Scientist: The target is an Acetobacter protein containing a lysozyme inhibitor LprI-like N-terminal domain.

Target sequence: MDAAGGVDPAMIECGGQELERRNADLNRAYKALSTKVVRGEVLAHLRTSERSWMKFRDDECDLIGAAYGDGSLTKILFQQCLIDATKTRTKTLENYLQQPDFSQP

Starting nanobody, numbered sequentially: QVQLQESGGGLVQAGGSLRLSCAASGRTSSIKAMGWFRQAPGKEREFVAAVIFNYDLTYYADSVKGRFTISRDNAKNTVFLQMNSLKPEDTAVYYCAGAESTGSIFQVLGYNYWGKGTQVTVSS

In silico complex, binder last:
């Protein structure tokens, strides 16, 4: 483990790669859902929901920073929070994709 | 109500270096991340690098890792891209972008504000 009292650069790099992959998953799910939604009012709500969720995620992961201070471990925890929240949101959007009501004209 | 202005582009020999700057002005307190994208002729705009302002977490496209470094002047809302060991395939218009969220910093859709771009040309 990190016995030197600092953040292991390899852990940040691995977390960054994971975050990039999870963001790509989310983007794919969001694009697929946005393409299936033909009614403008539903699409407007989808966009608003996603922006609200992004702000919520930022605020929630900032809670990690406030709780743990400015230590180098906090970078890892903040990054992991982003990863976990993104995975959860992707699952939610994928569940919406399985609902035929979102694609109704 | 955020304006982004890139500078530092130009012509450089392969193997050389350039440093791009991006200054943000206006209502900048809403910006949580800044990034660099590039667009070569006939291609889509692609991610190059980004920094999330919380904890200065930095991210890079695989094609530039080890050669490019993104950094930020904490006091001046200015982000830099140090580009070393430049290759002809790095030739593109480079765009600075600002995001109000850290949600999708790897994709164009994740950014709310865009600069006009600066040309980087790497000759062989």
């Amino acid at each position: 483990m990190d016995a030197a009292g600092g953040v292991d650069p390899a852990m940040i790099e691995c977390g960054g790669q994971e975050l990039e992959r999870r963001n790509a998953d989310l983007n794919r799910a969001y694009k697929a859902l946005s393409t299936k939604v033909v009614r403008g009012e539903v699409l407007a709500h989808l966009r608003t929901s996603e922006r609200s969720w992004m702000k919520f995620r930022d605020d929630e992961c900032d809670l990690i920073g406030a709780a743990y201070g400015d230590g180098s471990l906090t970078k890892i925890l903040f990054q992991q929070c982003l990863i976990d929240a993104t995975k959860t949101r992707t699952k939610t959007l994928e569940n919406y994709l399985q609902q035929p009501d979102f694609s109704q004209p | 109500q955020v304006q982004l202005q890139e500078s530092g582009g130009g012509l450089v020999q392969a193997g050389g270096s350039l440093r791009l700057s991006c200054a943000a002005s206006g209502r900048t307190s809403s910006i949580k991340a800044m990034g660099w994208f590039r667009q070569a002729p006939g291609k889509e705009r692609e991610f190059v690098a980004a920094v999330i302002f919380n904890y200065d977490l930095t991210y890079y496209a695989d094609s530039v890792k080890g050669r490019f470094t993104i950094s930020r002047d904490n006091a001046k809302n200015t982000v830099f891209l140090q580009m070393n060991s430049l290759k002809p395939e790095d030739t593109a218009v480079y765009y600075c972008a600002g995001a109000e969220s850290t949600g999708s910093i790897f994709q164009v859709l994740g950014y709310n504000y865009w600069g006009k771009g600066t040309q980087v040309t790497v000759s062989s």

All structures and binding outcomes here are computed, not measured.

What does Y55D in the nanobody's CDR2 do?

Colleague: It ranks far better and becomes the baseline. The tyrosine lay against target T74, K75 and F78 and hydrogen-bonded to the backbone of target G65, whereas aspartate touches only K75. The pose shifts, bringing nanobody Y59 and Y60 into contact with target E20. The benefit may come from that repositioning, since position 55 itself loses contacts.

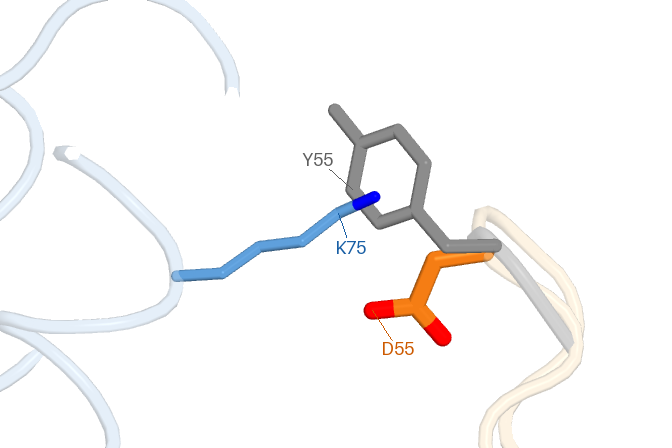
Y55D beside target K75, with the old binder overlaid on the new pose, the old side chain gray, the new one orange and target residues blue. Only one of the repeated predictions is pictured each time, with dashes for its possible hydrogen bonds; the text follows the consensus of the predictions, so the two can differ.

Scientist: What about D55E+G103R+S104G+F106V?

Colleague: That variant ranks far worse, with no reliable placement on the target. In the baseline's CDR3, G103 and S104 hydrogen-bond to target R57, and F106 rests against target L19, E20 and N23. Crowding at 103 or losing the hydroxyl and ring could each hurt, but the four mutations can't be separated.

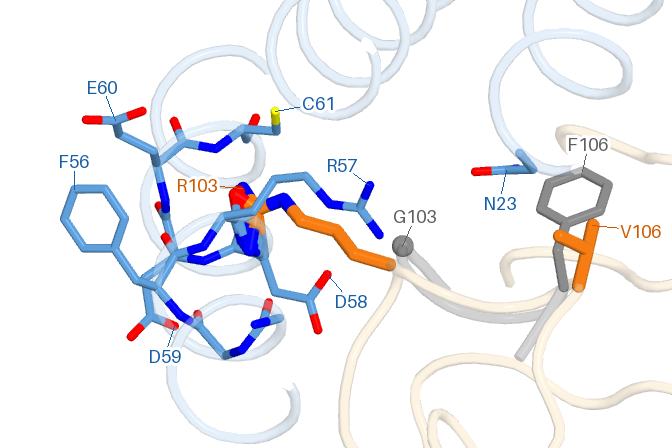
G103R and F106V, with target residues including N23, M54, R57 and D58.

Scientist: And L109H, further along CDR3?

Colleague: Far worse than the baseline, and the prediction finds no convincing pose. The leucine sits against target Y30, E50 and M54. Histidine is flat and more polar, so it probably fits poorly against their nonpolar surfaces.

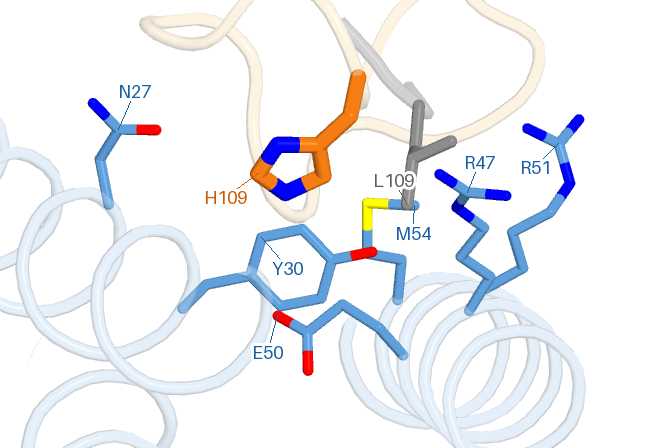
L109H near target Y30, E50, R51 and M54.

Scientist: How does T102Y fare?

Colleague: It ranks far worse. The CDR3 threonine only grazes target F78, and with tyrosine the complex can't be placed reliably. A rigid ring may be hard to accommodate, though so slight an original contact explains little.

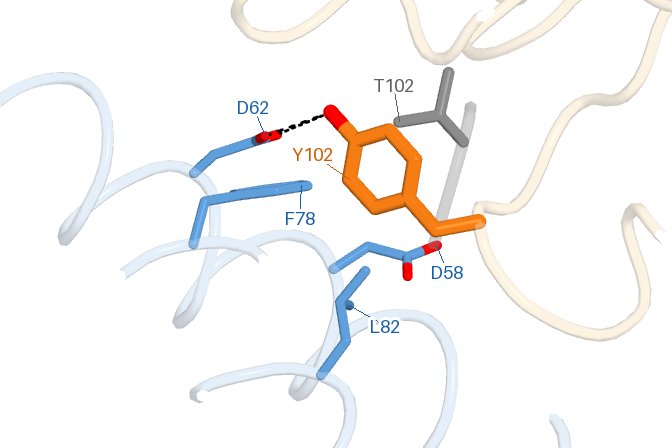
T102Y near target D58, D62, F78 and L82.

Scientist: What happens with L57V+Y59W+T102I+S104Y?

Colleague: The combination ranks worse and takes a different pose. In CDR2, position 57 moves from target I12 to E20, while W59 only brushes E20 and A24, giving up the tyrosine's fit against G16 and L19. In CDR3, the I102 backbone bonds to target R57. Y104 trades the serine's contacts with target M54 and R57 for L26, Y30, W53 and a hydrogen bond to E50. These new contacts apparently don't make up for the old arrangement.

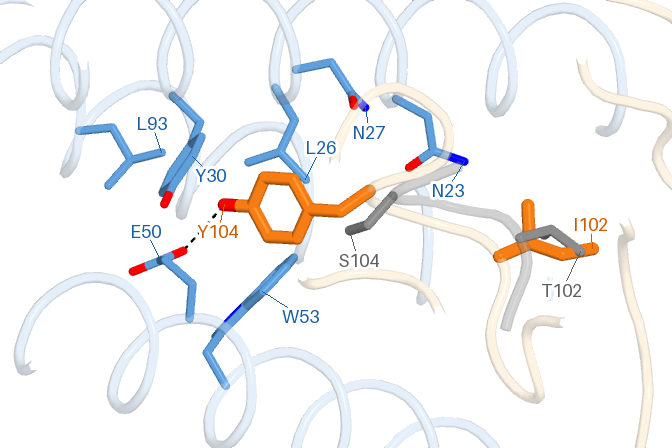
S104Y and T102I, with target residues including L26, Y30, E50 and W53 and the old binder overlaid on the new pose.

Scientist: What does S101N do in CDR3?

Colleague: The variant ranks far worse, leaving the binding mode unresolved. The serine hydrogen-bonds to target D58. Asparagine can donate hydrogen bonds too, so its extra size or different geometry is the likelier problem.

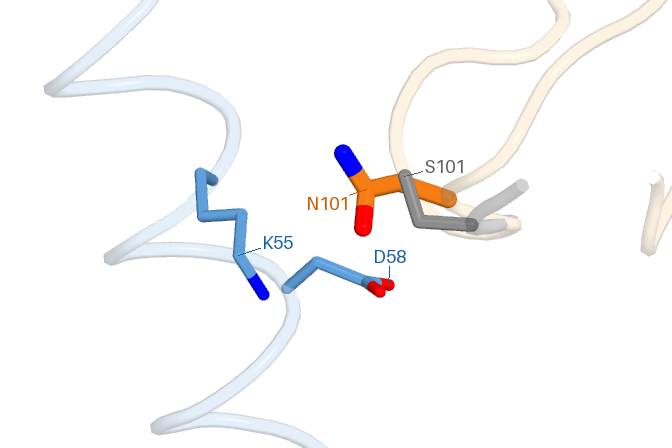
S101N beside target K55 and D58.

Scientist: And T102V?

Colleague: It also ranks far worse, without a dependable pose. Valine keeps roughly the threonine's shape but replaces its hydroxyl with a methyl. The baseline shows only a glancing contact with target F78 here, so the contacts don't explain the drop.

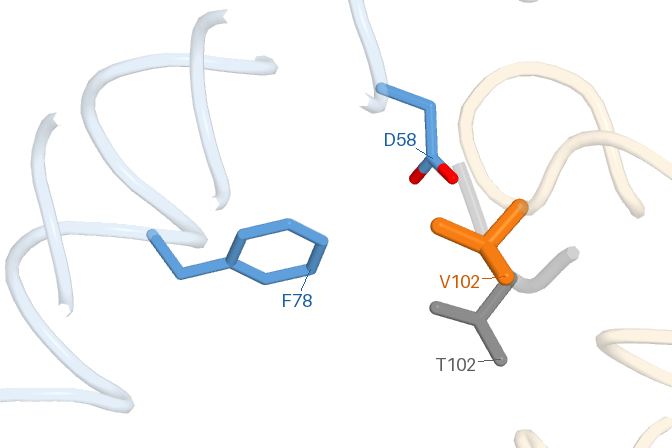
T102V near target D58 and F78.

Scientist: How about L109V?

Colleague: Valine ranks far worse, and no clear pose emerges. It is still hydrophobic, but shorter and branched nearer the backbone. Together with the histidine result, that suggests the contact with target Y30, E50 and M54 depends on leucine's reach and shape.

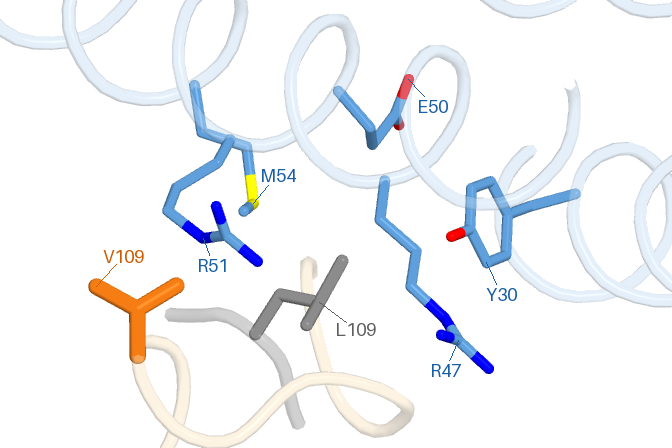
L109V near target Y30, E50, R51 and M54.

Scientist: What comes of L57Y+Y59F+S101E+L109I?

Colleague: Together they rank far worse and yield no trustworthy complex. They alter the CDR2 residues touching target I12, G16, L19 and E20, and reshape the leucine beside target M54. They also put a negative charge where serine bonded to target D58. Repulsion there is plausible, but no single mutation can be blamed.

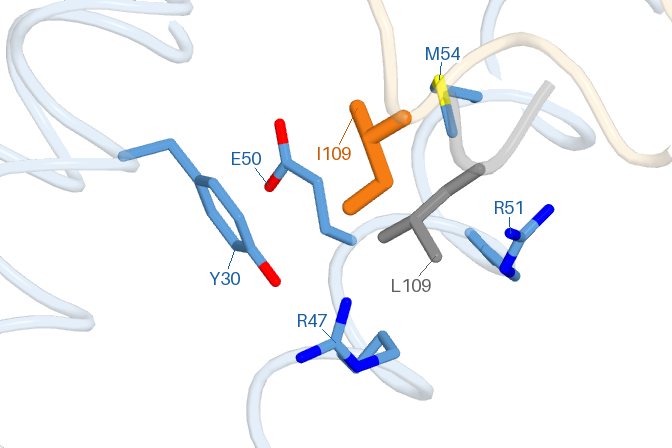
L109I near target Y30, E50, R51 and M54.

Scientist: What about T102R?

Colleague: This one ranks better and is the new baseline. Where threonine merely skimmed target F78, arginine lies against the ring and forms a salt bridge with target D62. Its long aliphatic stem and positive tip seem suited to an aromatic residue beside an acid. The backbone of nanobody S104 also gains a hydrogen bond to target D58, while nanobody L57 loses its close contact with target I12.

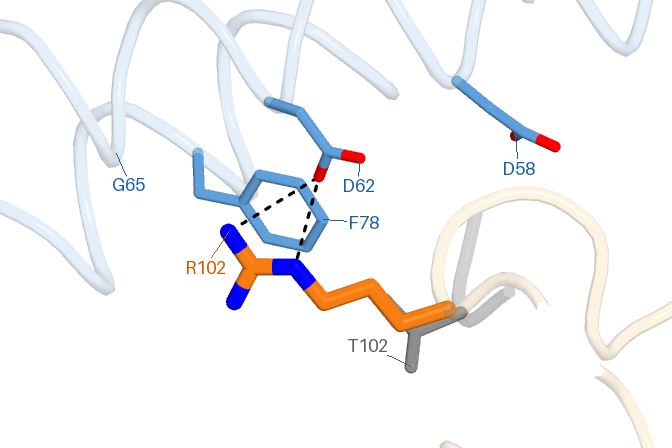
T102R with target D58, D62, G65 and F78.

Scientist: And F106A on that baseline?

Colleague: It ranks far worse. Alanine keeps the backbone hydrogen bond to target N27 but loses the ring's contacts with target L19, E20 and N23. Nanobody S104 also loses its bonds to target R57 and D58, although backbone bonds appear elsewhere. The ring probably both covers that stretch of helix and helps position the loop.

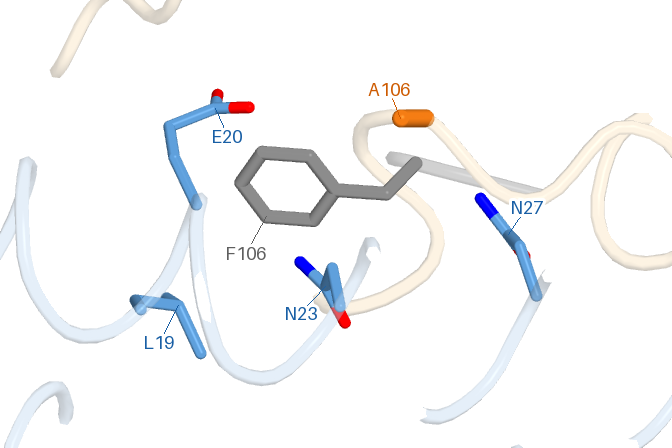
F106A with target L19, E20, N23 and N27.

Scientist: How does Y59L+G103A+S104K+G110W do?

Colleague: Far worse, with no credible docking arrangement. The nanobody loses the Y59 ring from target G16, L19 and E20, and three small CDR3 residues grow. G103 and S104 were bonded to target R57, S104 also to D58, and G110 lightly touched target M54. Crowding is a reasonable guess, though its source isn't isolated.

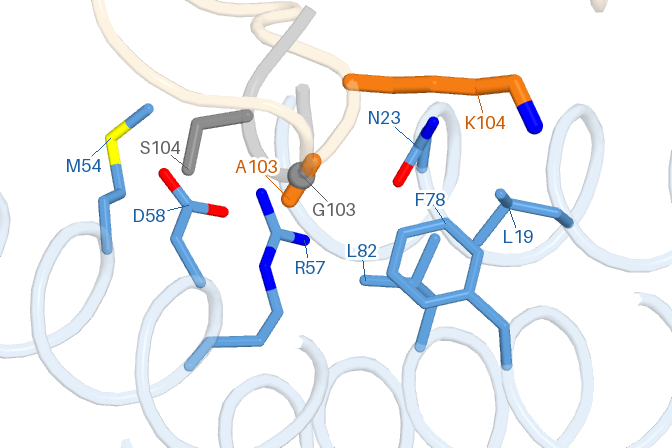
S104K and G103A, with target residues including M54, R57, D58 and F78.

Scientist: What about D55Y+S101G+R102T+Q107R?

Colleague: That set ranks worse. Nanobody Y55 reaches target F78, but G101 gives up the serine's bond to target D58, and T102 loses the D62 salt bridge, bonding to D58 through its backbone. R107 gains a salt bridge to target E50 while dropping the glutamine's bonds to N23 and R57. Nanobody K32 now pairs with target D62, yet the exchanges seem unfavorable overall.

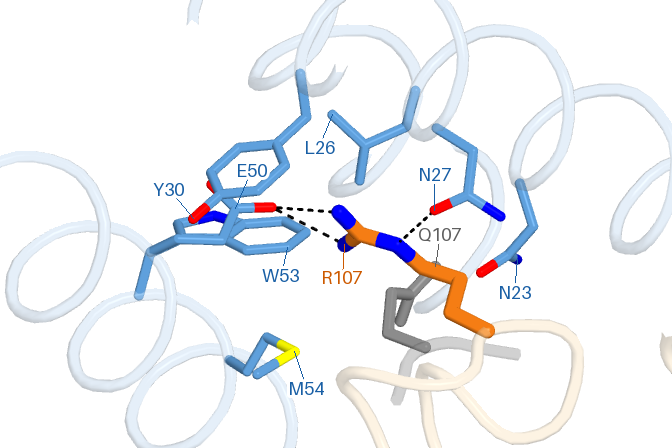
Q107R, with target residues including N23, L26, N27 and E50.

Scientist: And R102P?

Colleague: Proline ranks worse. It makes no lasting contact with the target, so both the D62 salt bridge and the F78 contact disappear. Nanobody L57 returns to target I12, but that apparently can't replace the arginine's contribution.

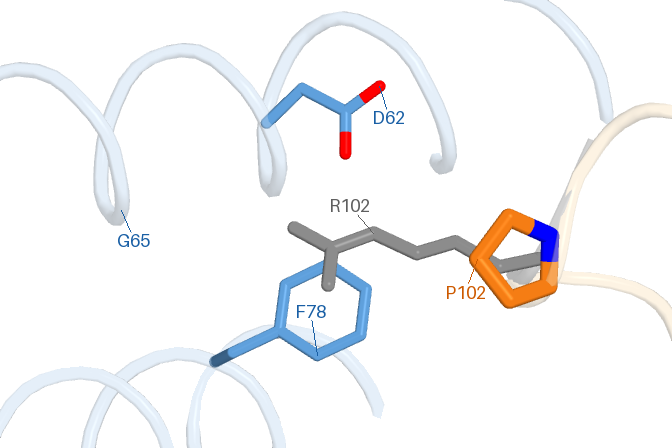
R102P near target D62, G65 and F78.

Scientist: What does Q107R do alone?

Colleague: By itself it ranks far worse. The glutamine hydrogen-bonds to target N23, N27 and R57 and touches M54. Arginine keeps the N27 bond, lies along N23 and L26 and forms a salt bridge with E50, but loses the other two bonds. Nanobody S104 also lets go of target D58. Glutamine's amide both donates and accepts hydrogen bonds, which probably matters more here than an added charge pair.

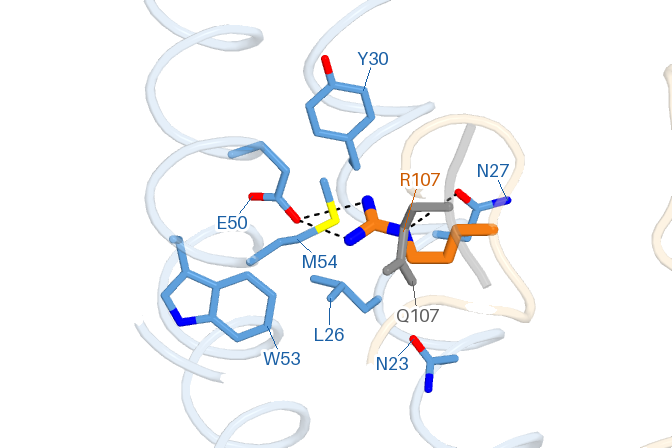
Q107R, with target residues including N23, N27, E50 and M54.

Scientist: How about L57R in CDR2?

Colleague: The result ranks far worse, and the nanobody's placement becomes uncertain. The leucine makes only light contact with target I12, K75 and Q79. A longer, positive side chain could be repelled by K75, though there is no reliable pose to confirm that.

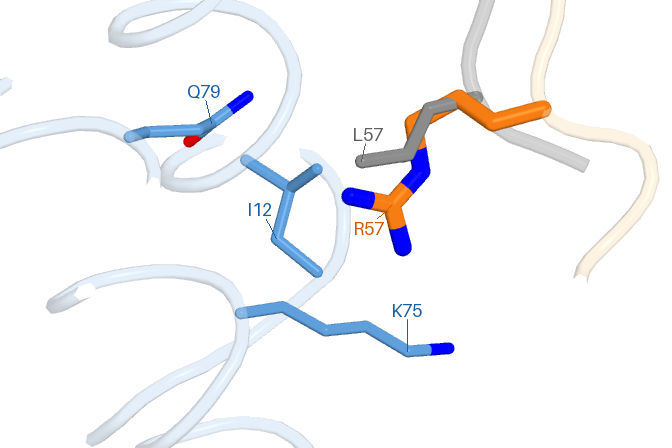
L57R near target I12, K75 and Q79.

Scientist: What happens with S30I+K32N+D55Y+S101G?

Colleague: The variant ranks better and becomes the baseline. Neither CDR1 position, 30 or 32, holds a steady target contact before or after. Where aspartate only grazed target K75, Y55 lies against T74, K75 and F78 and makes a backbone hydrogen bond with K75. G101 just brushes target D58, losing the serine's bond. Nanobody I52 now meets target F78 as R102 leaves it, and nanobody L57 and Y59 settle against target Q79. The broader CDR2 contact may explain the gain, but no mutation earns the credit alone. Since removing Y55 helped earlier, its value seems to depend on the rest of the design.

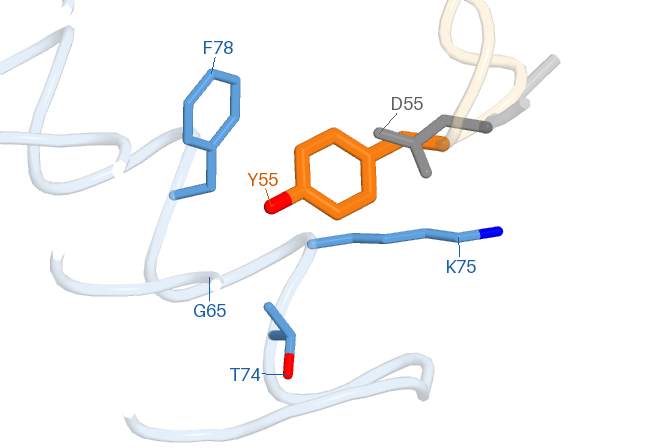
D55Y with target G65, T74, K75 and F78.

Scientist: Which design is best overall?

Colleague: That last one, which ranks far better than the start and has a confidently predicted interface. It carries S30I+K32N+S101G+T102R, with position 55 back to tyrosine.

Final nanobody: QVQLQESGGGLVQAGGSLRLSCAASGRTSIINAMGWFRQAPGKEREFVAAVIFNYDLTYYADSVKGRFTISRDNAKNTVFLQMNSLKPEDTAVYYCAGAEGRGSIFQVLGYNYWGKGTQVTVSS

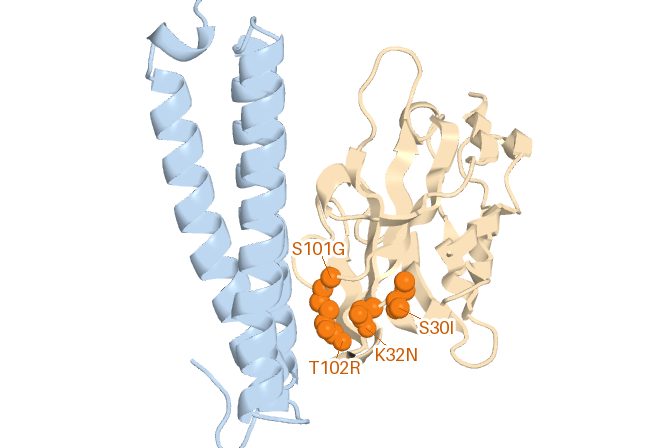
The whole final complex, with the target pale blue, the binder pale orange and side chains that differ from the start as orange spheres.

Scientist: So what does this target want from a binder?

Colleague: The predictions favor a CDR3 closely fitted to the target's helices. That means arginine at 102 to pair with target D62, glycine and serine at 103 and 104 to bond with target R57 and D58, and phenylalanine at 106 over target L19, E20 and N23. Position 107 suits a glutamine linking target N23, N27 and R57, and 109 a leucine against target R51 and M54.

Around CDR2, the best design sets I52 and Y55 against target F78, L57 against target K75 and Q79, and Y59 across target G16, L19, E20 and Q79. The framework engages target E20 through the Y60 backbone and a K65 salt bridge.

The predictions argue against enlarging 101, trimming 106, reshaping 109, placing arginine at 57 or 107, or putting tyrosine, valine or proline at 102. Bulk at 103 and 104 also looks risky, though it appears only in combinations.